Q: The target is a cupin domain-containing protein from Aeromonas: MSFLHRSCPQGHFTSLHCHPQAQYCYMHDGGGVITGGAASELLVAGQLCFIPAGWEHEFRVLRHSRLSLVYTPSSTSAPFGLRQVTPLLAGLFARLSELEGGPSGRPI

The starting design is a 78-residue minibinder: SEERIKEVVKDHRLFGKLMLELEYGPNVTVTAIGESKVFRDGVLIATFTFIVKQYDDNGRPKPDAPPETRVVSVTLRL

Where do they meet?

A: The binder's first helix lies against a hydrophobic patch including target L88, L89, L92, F93 and L96, with binder F15 at its centre. The binder's third strand pairs with the target's backbone at M1. All structures and outcomes here are computed predictions, not measurements, and may not reflect real binding.

Q: Does the binder's G16A variant bind more tightly than the starting design?

A: Yes, it is predicted to, and it becomes the running best. Neither residue makes steady target contact, so the interface offers no explanation. Alanine may stabilize the first helix better than flexible glycine.

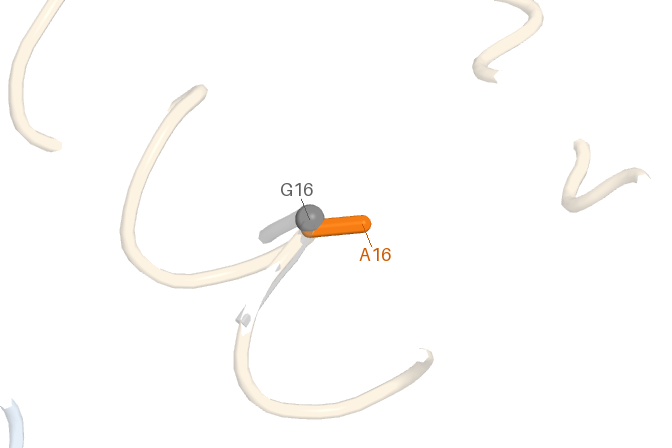
G16A, with old in gray and new in orange; target residues, blue in close-ups, are too distant to appear. In every panel, a dashed line is a polar contact in that particular model; the description keeps to bonds found in a majority of the models.

Q: What would you expect D11Y with T75I to do to binding?

A: Probably weaken it. I75, on the third strand, adds a backbone hydrogen bond with target M1. Helix position 11 trades its salt bridge with target R95 for packing against L92, R95 and L99. That trade may be costly, though either mutation could be responsible.

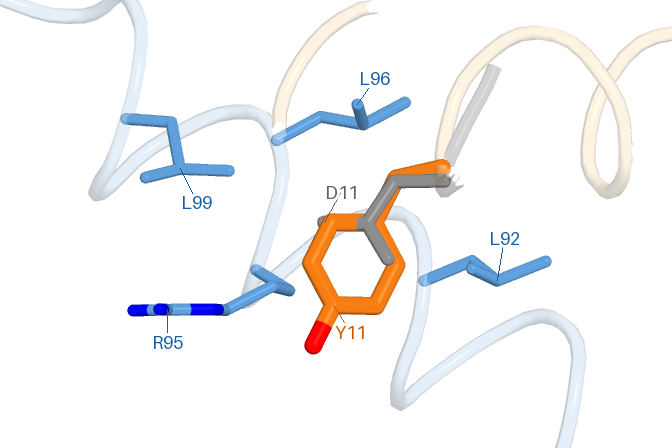
D11Y beside target L92, R95, L96 and L99.

Q: Is F15Y with T75W a stronger binder than the running best, or a weaker one?

A: A far weaker one in the prediction, with no reliable placement on the target. F15 normally nestles among target M1, F3, V70, L89, F93 and L96. Burying a hydroxyl there may be unfavorable, or the bulky tryptophan may disrupt the strand.

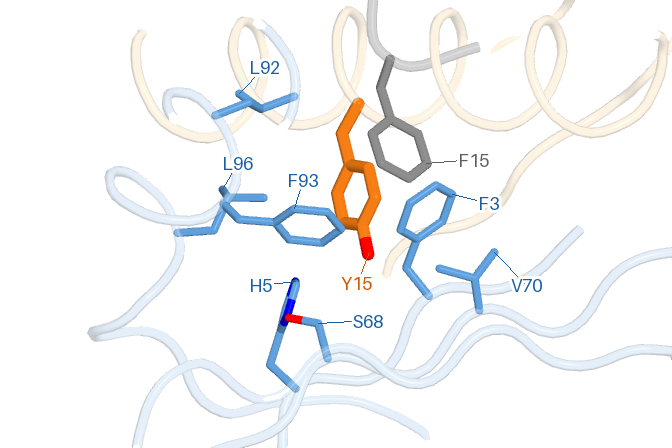
F15Y among target residues including F3, V70, F93 and L96.

Q: Would D11Y alone be worth keeping?

A: No, predicted binding declines. Tyrosine again lies against target L92, R95 and L99. Although binder E7 takes up a salt bridge with R95, the charge pairing from position 11 appears preferable.

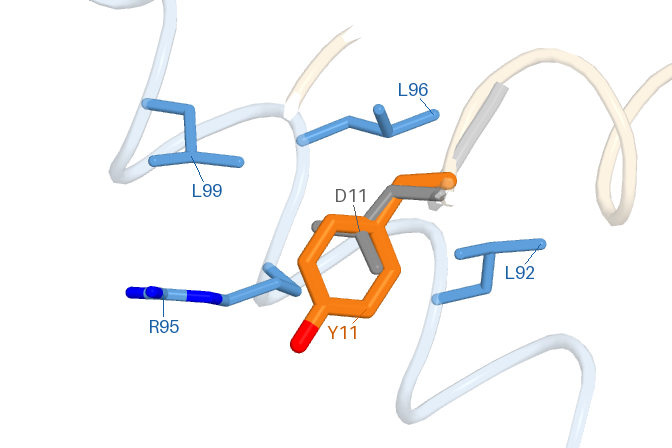
D11Y with target L92, R95, L96 and L99.

Q: How does L22K with V74D compare with the running best in affinity?

A: It is predicted to fall far short, and the binder sits differently. Originally, helix residue L22 touches target Y24 and R83, and strand residue V74 touches target M1 and F3. Now K22 hydrogen-bonds to target L42 and Q47, while D74 pairs with target R63. Charging both hydrophobic positions probably disfavors the original fit.

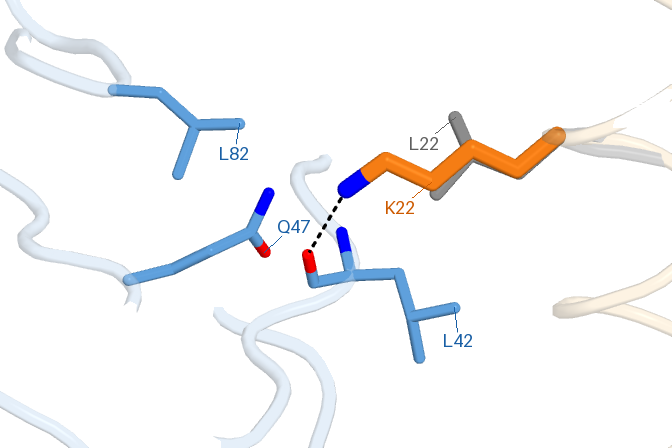
L22K near target L42, Q47 and L82, with the old binder overlaid on the new pose.

Q: Does V8I with L18S bind more tightly?

A: No, about as tightly in the model, so neither is kept. On the helix, I8 preserves contact with target L99, while S18 largely loses leucine's packing against target L88, L89 and L92. New contacts, including binder M19 against target L89, may compensate.

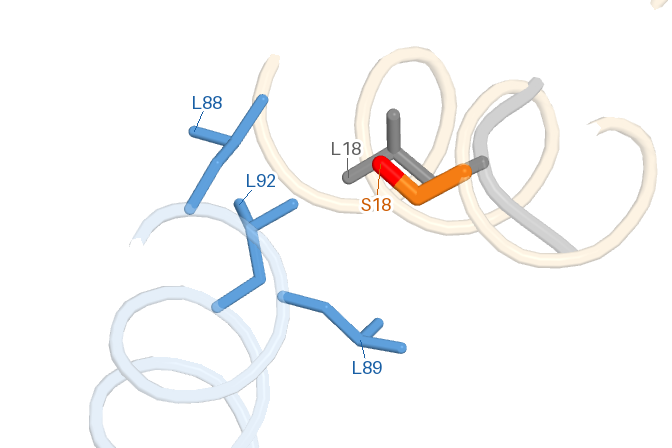
L18S facing target L88, L89 and L92.

Q: What should E7D with L76V do to binding strength?

A: Probably nothing, so the running best stays. Helix position 7 has no steady target partner either way. Strand position 76 shifts from target F3 to E100, apparently an even exchange.

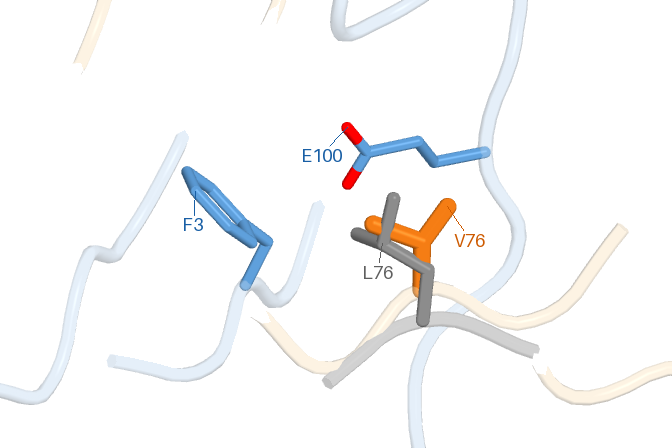
L76V near target F3 and E100.

Q: Which describes H12L with T75I, stronger or weaker?

A: Stronger, as predicted, and both join G16A in the running best. On the helix, L12 keeps histidine's contact with target L96 but loses F3. Where T75 only grazes target M1, I75 forms backbone hydrogen bonds with M1 and F3. Leucine may suit the hydrophobic patch and isoleucine may favor strand pairing, but neither can be credited alone.

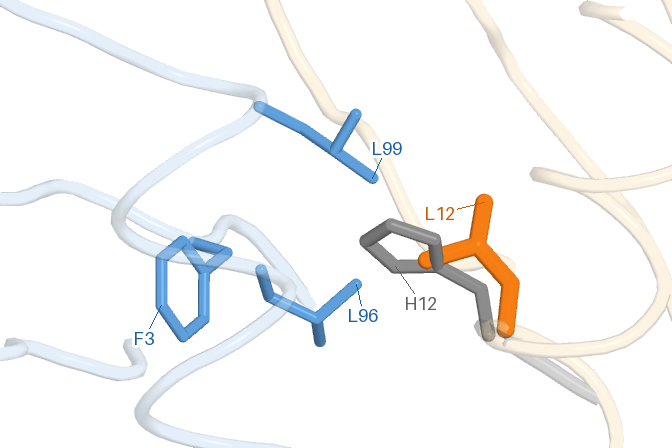
H12L beside target F3, L96 and L99.

Q: Would R77H be worth adopting?

A: Not especially; predicted binding barely changes. R77, at the end of the third strand, only brushes target L99 and E100. Histidine gains a backbone hydrogen bond with target G101, without evident benefit.

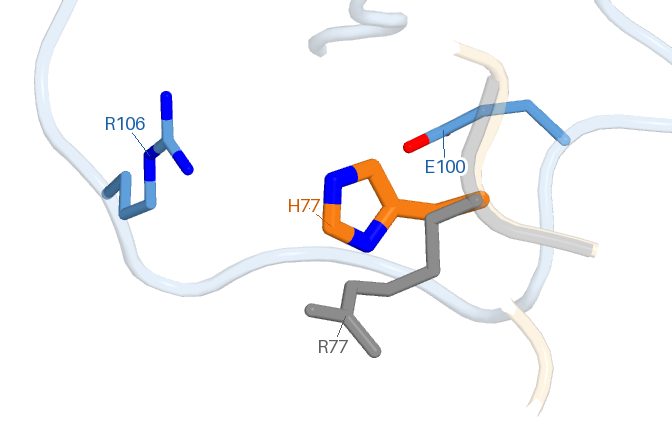
R77H near target E100 and R106.

Q: How does D11E with R77E compare in affinity?

A: It is expected to match the running best closely, and is not kept. E11 preserves the salt bridge with target R95. E77 gains a backbone hydrogen bond with target G101 but brings negative charge near target E100, so these effects may cancel.

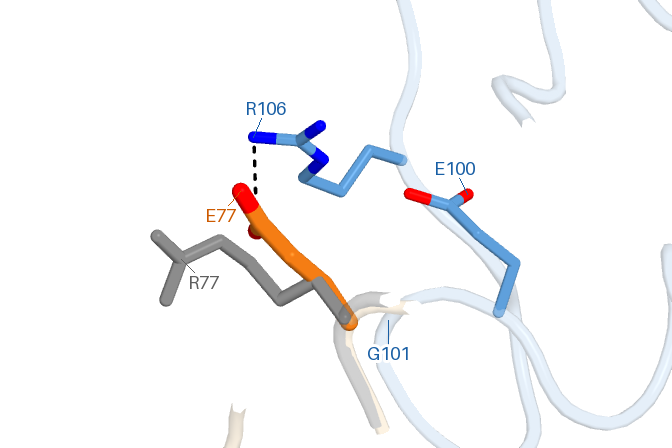
R77E near target E100, G101 and R106.

Q: Does L78Y bind more tightly than the running best?

A: No, less tightly in the prediction. The binder's terminal leucine rests against target L99, whereas tyrosine only skims L99 and G101. Binder M19 also loses target M1. The larger ring seems to fit this edge poorly.

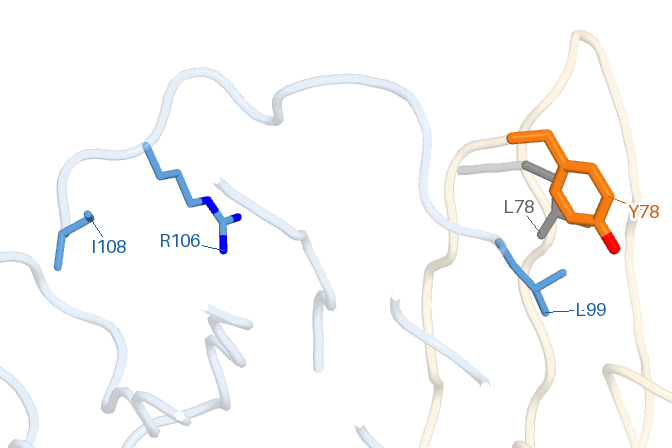
L78Y with target L99, R106 and I108.

Q: What would you expect from F39Y with L76I?

A: Probably no change in binding, so neither is carried forward. Position 39, on the first strand, has no steady target contact with either ring. Position 76 keeps target F3 while swapping E100 for L99, suggesting room for either aliphatic shape.

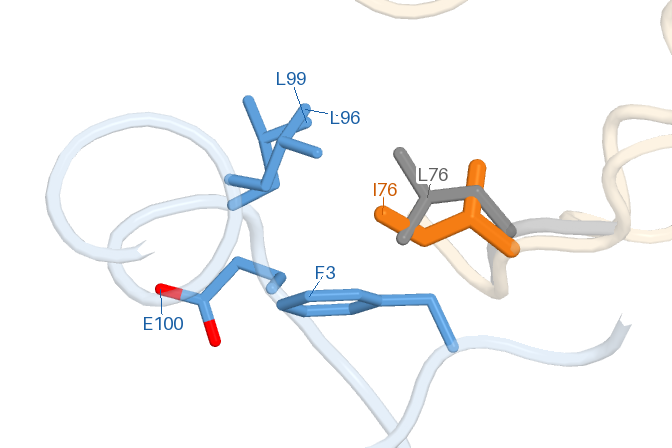
L76I beside target F3, L96, L99 and E100.

Q: Is L22S a stronger binder or a weaker one?

A: It is predicted to be far weaker. Serine hardly reaches target Y24 and R83, which leucine packs against. A small polar side chain probably leaves the aromatic ring and arginine's aliphatic stem poorly covered.

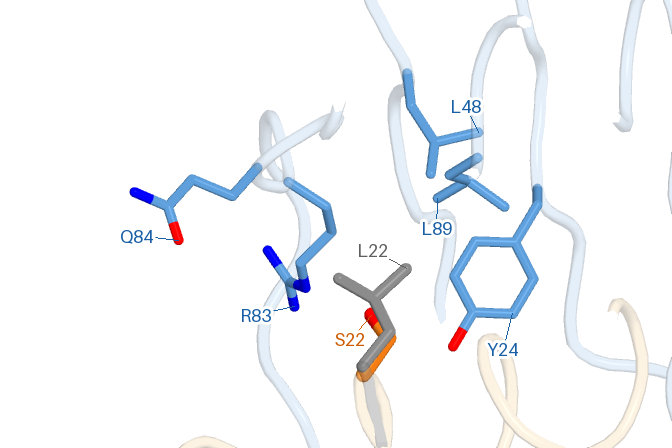
L22S among target Y24, L48, R83, Q84 and L89.

Q: Would K53R be worth keeping?

A: Not especially; computed binding hardly moves. The mutation conserves charge on the second strand, and neither side chain steadily touches the target.

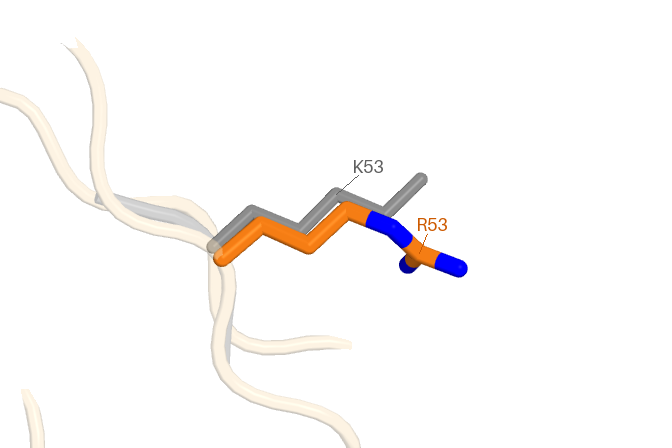
K53R, with no target residue close enough to draw.

Q: How does V8L with V72Y compare in affinity?

A: Its predicted affinity falls far short. L8 still touches target L99. On the third strand, V72 only grazes target M1, while Y72 packs against it and hydrogen-bonds to target T72. Hydrogen bonds to target S75 also appear, but binder L22 loses target R83 and binder L76 loses target E100. Added bulk may disturb that packing, though the mutations cannot be separated.

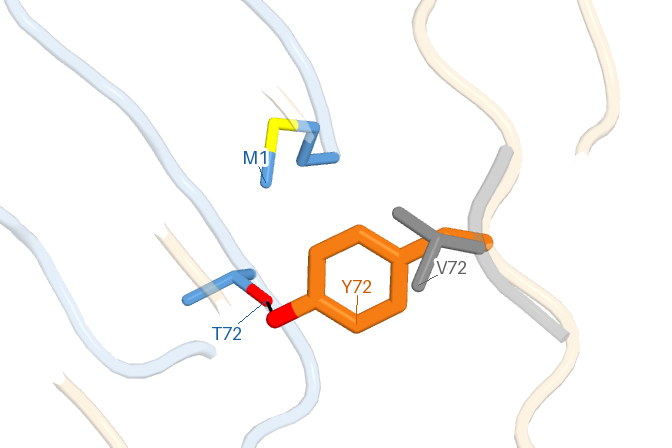
V72Y beside target M1 and T72.

Q: Does L22K alone bind more tightly?

A: No, it is modelled to bind less tightly. Lysine leaves target Y24 and R83 for L48 and L89, and hydrogen-bonds to the backbone of target Q84. Its long stem may replace some of leucine's packing, which could explain a milder loss than with serine.

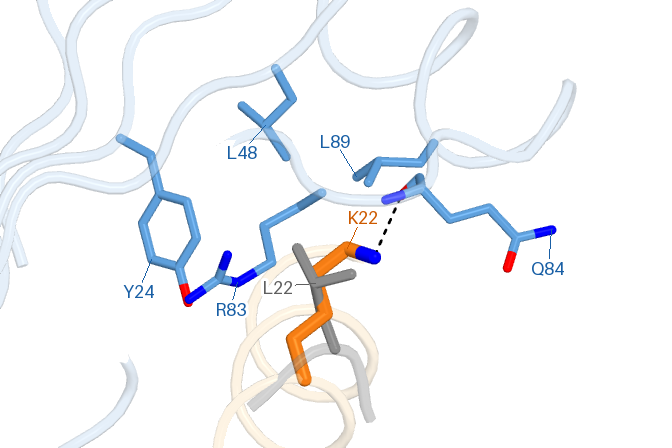
L22K among target Y24, L48, R83, Q84 and L89.

Q: Which design is best overall?

A: The one carrying G16A, H12L and T75I. It is predicted to bind far better than the start, with a confidently modelled interface: SEERIKEVVKDLRLFAKLMLELEYGPNVTVTAIGESKVFRDGVLIATFTFIVKQYDDNGRPKPDAPPETRVVSVILRL

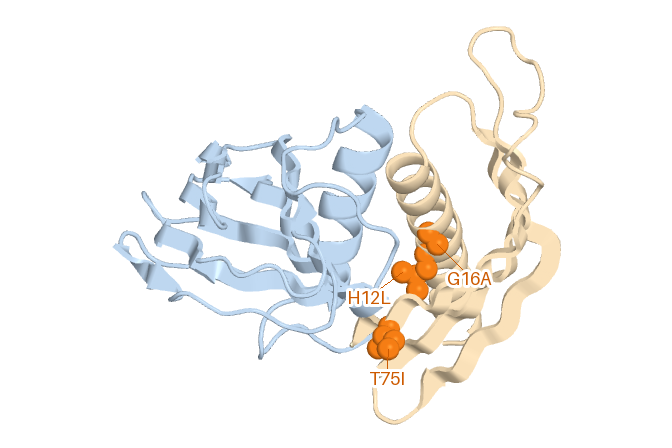
The final complex, with target pale blue, binder pale orange, and the G16A, H12L and T75I side chains as orange spheres.

Q: What does this target want from a binder?

A: The predictions favor a hydrophobic helix face beside a paired strand. On the binder's helix, that means phenylalanine at 15 in the central patch, leucine at 22 against target Y24 and R83, an acidic residue at 11 for target R95, and alanine over glycine at 16. Binder L12 and I75 are favored together, with the strand bonding to target M1 and F3, and binder L78 covers target L99. Binder positions 53, 76 and 77 tolerate the replacements tried, as does 18 alongside V8I.

The predictions disfavor serine or lysine at 22 and tyrosine at 11 or 78. F15Y, T75W, V74D, V8L and V72Y also warrant caution, although each appears only in a double mutation. Extra hydrogen bonds do not reliably make up for lost hydrophobic packing.